# Recognition of a hookworm transthyretin-like protein by a helical minibinder

The target is a transthyretin-like family protein from the hookworm Ancylostoma ceylanicum, and the sequence used here may represent one domain of it.

Target sequence: MEVLVLACFVSGVSPFLGSVQSVAVTGKLNCNGKPAENVKVKLYEREVLLDTLLDKGFSNETGEFYLEGSKQELSVIDPKVNIYHRCNYDGICLKKLSIKIPKNYVTEGETPTKVFEIGDVNLAGEFSGESTDCFN

The starting design is a 67-residue helical minibinder: QDDDNATPADQDQALPRLLSYRKRLNRGSDEGSRIRTNAYYEYKSMSPAERRRLYRFVRRFFRSLQQ

Predicted structure:
Amino acid sequence: MEVLVLACFVSGVSPFLGSVQSVAVTGKLNCNGKPAENVKVKLYEREVLLDTLLDKGFSNETGEFYLEGSKQELSVIDPKVNIYHRCNYDGICLKKLSIKIPKNYVTEGETPTKVFEIGDVNLAGEFSGESTDCFN
Amino acid sequence: QDDDNATPADQDQALPRLLSYRKRLNRGSDEGSRIRTNAYYEYKSMSPAERRRLYRFVRRFFRSLQQ
Repeated sequence: MEVLVLACFVSGVSPFLGSVQSVAVTGKLNCNGKPAENVKVKLYEREVLLDTLLDKGFSNETGEFYLEGSKQELSVIDPKVNIYHRCNYDGICLKKLSIKIPKNYVTEGETPTKVFEIGDVNLAGEFSGESTDCFN
Repeated sequence: QDDDNATPADQDQALPRLLSYRKRLNRGSDEGSRIRTNAYYEYKSMSPAERRRLYRFVRRFFRSLQQ
């Protein structure tokens, strides 16, 4: 009897429930050259009706963040990272910058083998699809 | 001694393995997230010798969990 078959039977997981998939993302945030500390970042998996939160955190004192998460899913997950900030913005809410993560950065398994790097991002820039978010 | 024969690819997976393990232990913690961020960025600056030492540490760590 195969060990893999026994593991599936014992766990109650059928092969039709999909596989565990993981993703990781990192970046360095600034506002006009100054590190953007304590910027809220959330890693999501997009669904047709509702996004699933995979990880969350805040940028550190040098504006850096690293998020990773995993989900069991039948199809390849559709990950994105949301960055909620106030660079050049004095409103009550936050500006939300949303960046899709390429599907080729998705790893089969619980441990990401690739990390998507968004690079050094000046939050003062103009980003298509950037919106105002009052309910983060 | 067996650590000296690890490929660069094997050594490069040490930190991802440790980060994923710690995330599972520290679910939802903001402090845990900062620790993982700082560890990732420290790793990016490591020399090959430092990465080899990290690989040996991570291998010992996971081996100790098997006992």

The site lies mostly on the target's strands, at T26 to K28, N38, L54 to F58, N60 and E64 to G69, and extends into a loop region running from E110 to E117. It mixes exposed aromatic and aliphatic groups with charged side chains and accessible backbone. The binder meets it with its first two helices.

Every effect described here is computed from predicted structures, and neither the structures nor the outcomes have been confirmed by experiment. Each mutant is compared with the template, meaning the best design at that point. Edits are always in the binder.

1. K23M is predicted to be strongly deleterious. In the template, K23 on helix 1 forms a salt bridge with target D55, donates a hydrogen bond to the backbone of L54, and lies against D55 and E68. Methionine has a similar reach but neither the charge nor the donor group, and the mutant cannot be placed on the target with confidence. The likely inference is that this acidic patch needs the ammonium tip of lysine, and the edit is dropped.

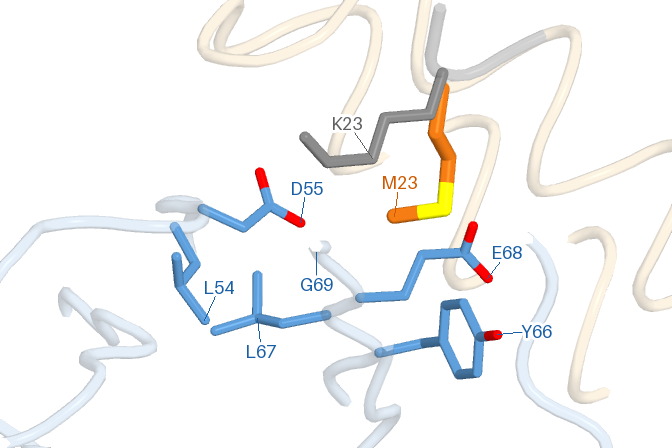
K23M beside target L54, D55, Y66 and E68, with the old side chain in gray, the new one in orange and the target's residues in blue. These views use one predicted model apiece and draw its polar contacts as dashes; the text goes by what most predictions agree on, which may be fewer bonds.

2. S33N is predicted to strengthen binding. The serine, on helix 2, only grazes target K56, G57, Y66 and L67. Asparagine rests on G57 and hydrogen-bonds to the backbone of Y66, so its longer amide side chain appears to reach a strand that serine falls short of. Nearby, binder D30 gains a salt bridge with target K56, while binder R34 loses its hydrogen bond to target N38. This mutant becomes the template.

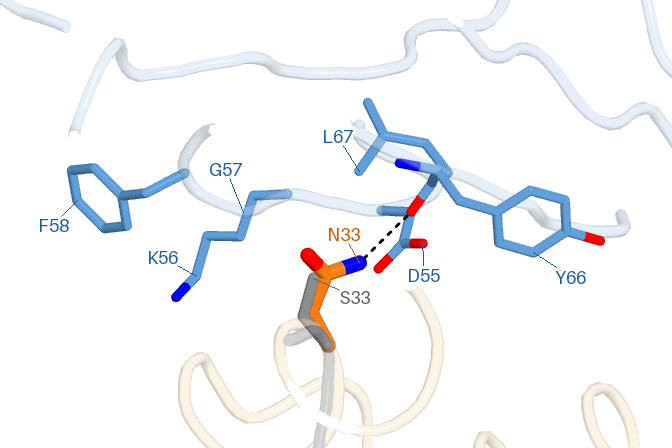
S33N among target K56, G57, Y66 and L67.

3. S20N+R36H is a far poorer predicted binder. In the template, S20 on helix 1 hydrogen-bonds to target E68 and sits against T111, while R36 on helix 2 forms a salt bridge with D55. The mutant has no reliable pose. Asparagine may be too large for the serine's place, and histidine, shorter than arginine and mostly uncharged, is an unlikely partner for D55. Either edit could be responsible, and neither is kept.

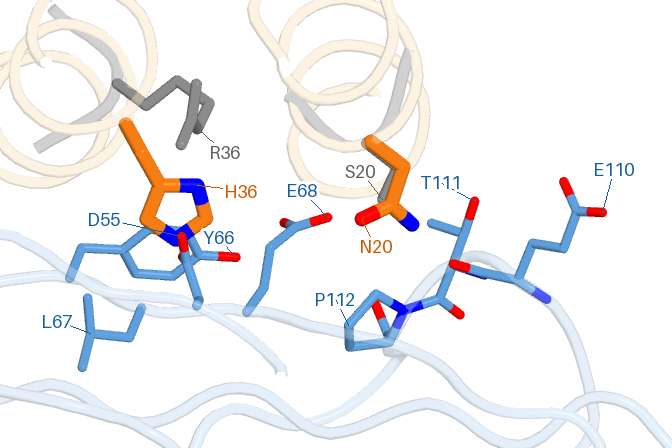
S20N+R36H laid onto the template's pose, near target D55, E68 and T111.

4. With R24M, predicted affinity is lower. R24, on helix 1, forms a salt bridge with target E110 in the starting design, although it only brushes that residue in the present template. Methionine makes no lasting contact with the target. Charges attract even without close contact, so a loosely held arginine may still be useful beside this acidic loop residue. The template keeps R24.

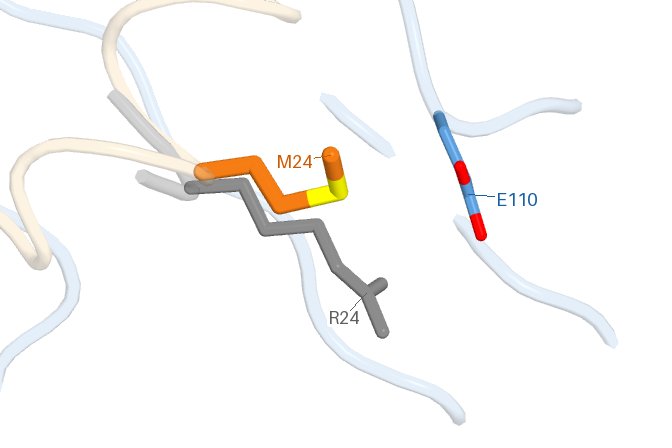
R24M and target E110.

5. K23E+G28E is predicted to weaken binding greatly. The first edit reverses the charge of the lysine that lies against target D55 and E68 and bonds to the L54 backbone. The second adds a carboxylate in the loop after helix 1, where glycine lightly touches D55 and K56. No dependable pose emerges. Repulsion from the acidic patch is plausible, but K23M shows that losing the lysine is damaging enough alone, so the effect of G28E is unknown. Both edits are discarded.

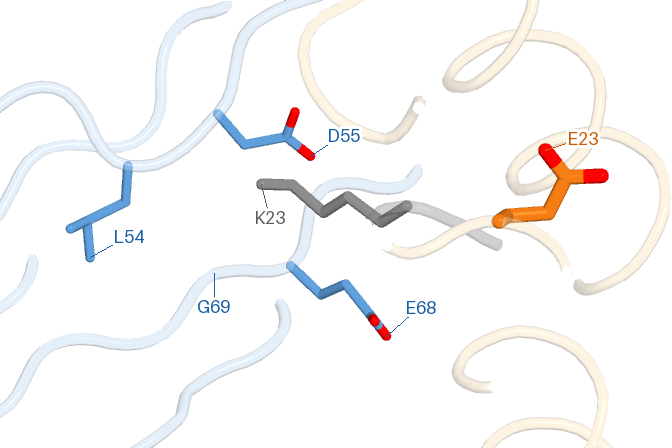
K23E near target L54, D55, E68 and G69.

6. P16I+R17I is predicted to be neutral. On helix 1, P16 has only glancing contact with target E68, T111 and P112, whereas isoleucine settles against P112 and V115. Position 17 skims T111 with either side chain. Elsewhere, binder Q13 gains a hydrogen bond to the P112 backbone, Y40 gains one to E117, and K23 exchanges its bond to the L54 backbone for a salt bridge with D55. The added contacts bring no net predicted gain, and the template stands.

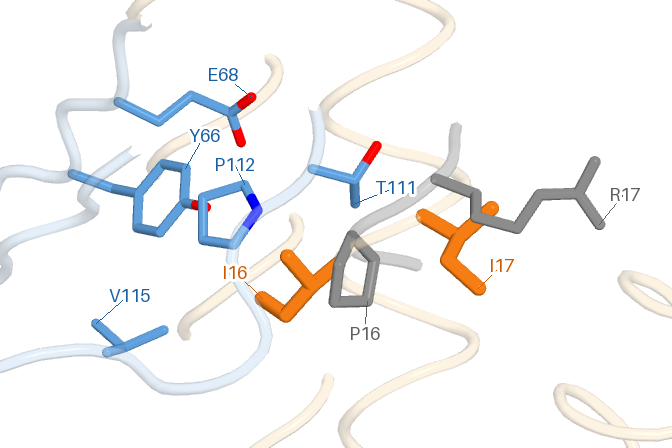
P16I+R17I facing target T111, P112 and V115.

7. G28I+T37I is predicted to be highly deleterious. In the template, T37 on helix 2 lies across target E64, F65 and Y66 and hydrogen-bonds to the Y66 backbone. Isoleucine keeps the branched shape but replaces the hydroxyl with a larger nonpolar group. At position 28, near D55 and K56, it also fills a loop position that may need glycine's flexibility. The mutant's placement is uncertain, and the two explanations cannot be separated. Neither edit is retained.

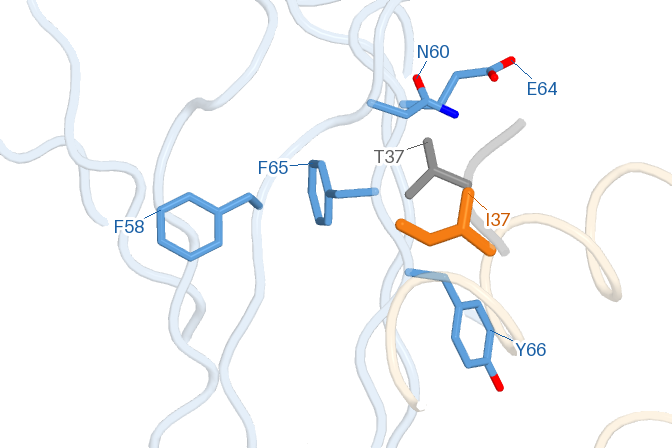
T37I against target E64, F65 and Y66.

8. L15F+R53E is a better predicted binder. Position 15 is on helix 1 and position 53 on helix 3, and neither makes steady contact with the target before or after the edits. The contacts therefore do not explain the gain. An effect on the binder's own packing or charge balance is possible, but it cannot be assigned to either edit. Both pass into the new template.

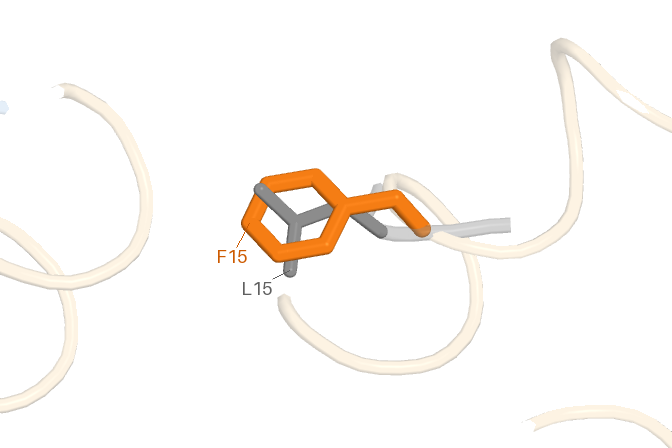
L15F, with no target residue close enough to be drawn.

9. With Y40N, predicted affinity is much lower. The ring of Y40, on helix 2, lies against target T26, Y66 and V115, a patch where two strands meet the loop region. Asparagine is much smaller and more polar, and the mutant yields no trustworthy pose. This single edit suggests that covering the patch with a broad, largely nonpolar side chain is central to the interface. Y40 stays.

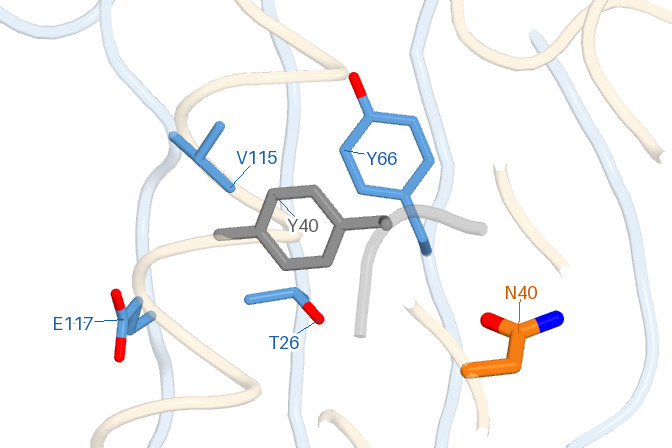
Y40N laid onto the template's pose, with target T26, Y66, V115 and E117.

10. P16L is predicted to be beneficial. Proline makes only marginal contact with target T111 and P112, while leucine packs against T113 and V115. Binder K23 also gains a salt bridge with D55 and a hydrogen bond to the E68 backbone, and Y40 gains a hydrogen bond to E117, although S20 loses one to T111. Leucine probably fills the space beside the loop better, and it suits a helix better than proline or the β-branched isoleucine tried earlier. The edit joins the template.

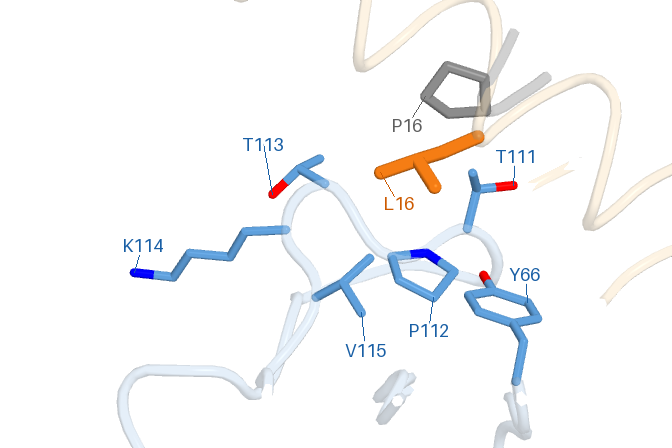
P16L beside target T111, P112, T113 and V115.

11. Q13R+L16I is predicted to weaken binding. Position 13, on helix 1, leans on target T113 as either glutamine or arginine. At position 16, isoleucine retains the contact with V115 but touches P112 in place of T113, as it does in mutant 6. Branching closer to the backbone may fit this loop less well, although the arginine could equally account for the loss. The template is unchanged.

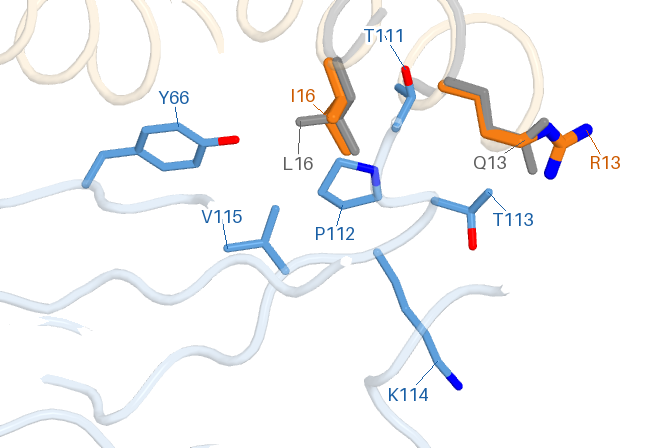
Q13R+L16I along target P112, T113, K114 and V115.

12. R17N+L19Y is a much poorer predicted binder. In the template, R17 makes slight contact with target T111, and L19, also on helix 1, packs against the ring of Y66. The mutant finds no convincing position on the target. Tyrosine may be too bulky for the space next to Y66, and asparagine, which is less favorable in helices than arginine, may unsettle helix 1. Neither is tested alone, and both are dropped.

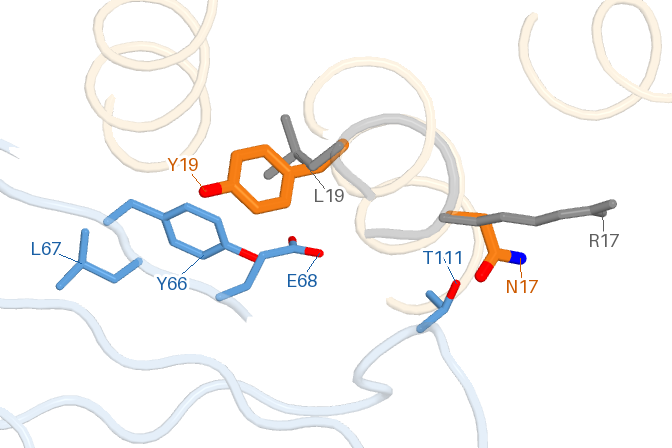
R17N+L19Y laid onto the template's pose, near target Y66, E68 and T111.

13. K44R leaves predicted affinity about the same. Lysine and arginine at this helix 2 position both form a salt bridge with target E117, although binder Y40 loses its hydrogen bond to that glutamate in the mutant. The position seems to accept either form of positive charge. With no advantage from the change, the template keeps lysine.

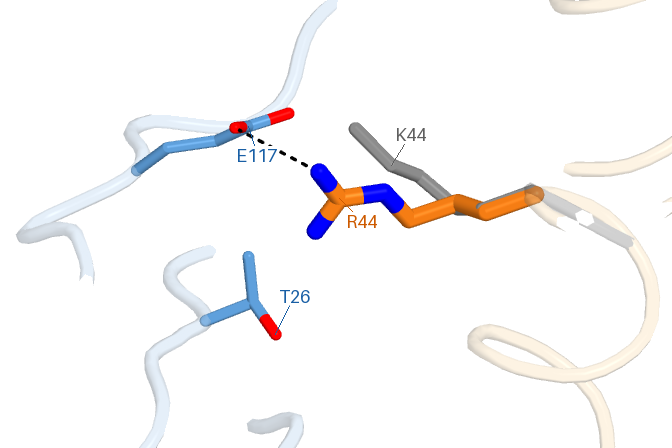
K44R with target T26 and E117, the old binder laid onto the new pose.

14. K23Y is predicted to weaken binding severely. In this template, the lysine hydrogen-bonds to the backbones of target L54 and E68, lies against D55 and E68, and pairs with the charge of D55. Tyrosine keeps only a faint contact with D55. Together with the methionine and glutamate mutants, this suggests that a flexible, positively charged donor is needed here and that neither bulk nor a hydroxyl can replace it. K23 remains.

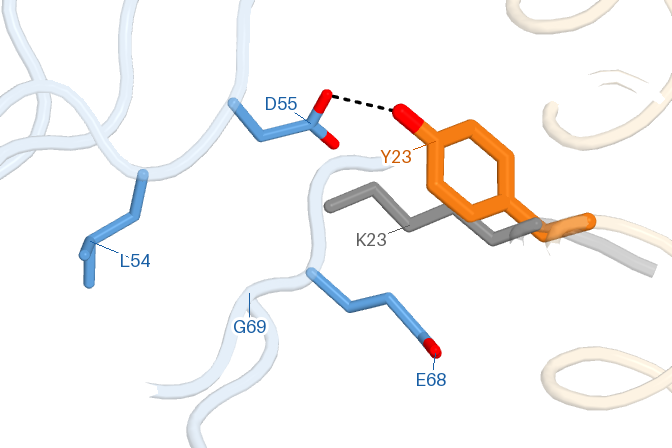
K23Y near target L54, D55, E68 and G69.

15. L16M is predicted to be neutral. Methionine keeps the contact with target V115 and reaches Y66 in place of T113. Binder K23 loses its salt bridge with D55 and its bond to the E68 backbone, and Y40 loses its bond to E117, yet predicted binding holds. Those particular bonds are thus an imperfect guide to the outcome. A flexible nonpolar side chain seems to serve about as well as leucine, which stays in the template.

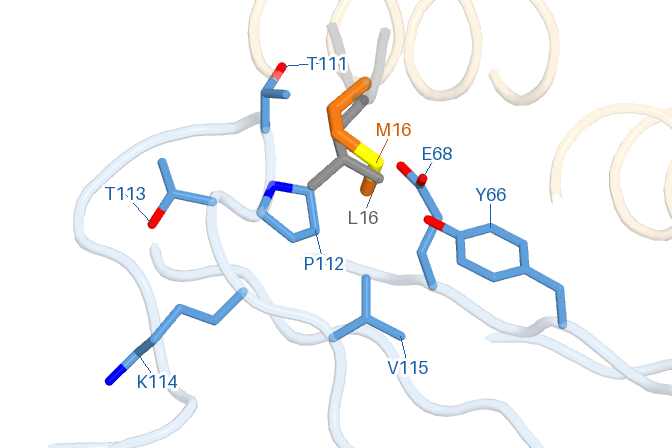
L16M between target Y66, T113 and V115.

16. With Q13A+R22M, predicted affinity is higher. Both positions are on helix 1. Alanine gives up the glutamine's contact with target T113, and position 22 has no steady contact with the target as either arginine or methionine. Meanwhile, binder L16 gains packing against K114, and R17 now rests on T111. The helix may sit closer to the loop, or be steadied by the alanine, but neither edit can be credited individually. Both are carried forward.

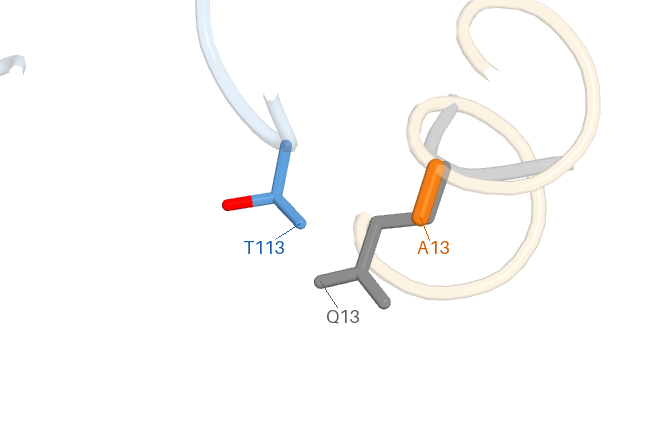
Q13A and target T113.

The best design is mutant 16, which carries Q13A+L15F+P16L+R22M+S33N+R53E. It is a far better predicted binder than the starting design, and its interface is modelled with confidence.

Final sequence: QDDDNATPADQDAAFLRLLSYMKRLNRGSDEGNRIRTNAYYEYKSMSPAERRELYRFVRRFFRSLQQ

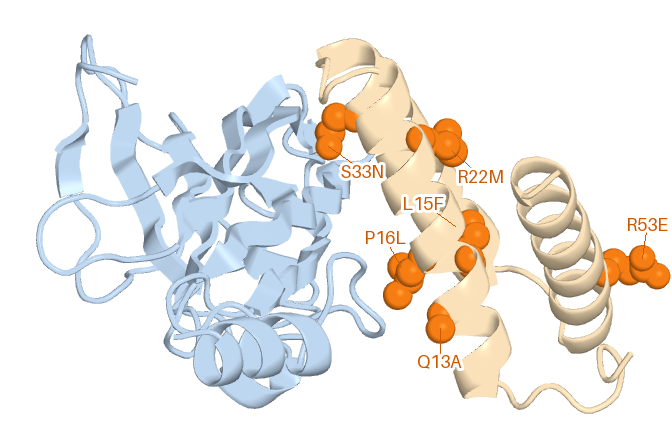
The whole final complex, with the target in pale blue, the binder in pale orange and the side chains that differ from the start as orange spheres.

The predictions favor a binder that covers the target's nonpolar patch around Y66 and V115. This calls for a broad ring such as tyrosine at binder position 40 and for leucine or methionine at 16, with L19 also resting on Y66. Around the patch they favor positive charges facing the target's acids: lysine at 23 for D55 and E68, arginine at 24 near E110, and lysine or arginine at 44 for E117. Asparagine at 33 is preferred to serine, apparently because it reaches the Y66 backbone.

The best design also retains S20 against target E68, T37 on the Y66 backbone, D30 against K56, binder N38 against N60, and Y41 against T26 and G27, although none of these is tested alone. The clearest changes to avoid are removing the positive charge at 23 or, less severely, at 24, and putting a small polar residue at 40. Paired edits also counsel caution with larger side chains at 19, 20, 28 and 37, and with loss of the arginine at 36.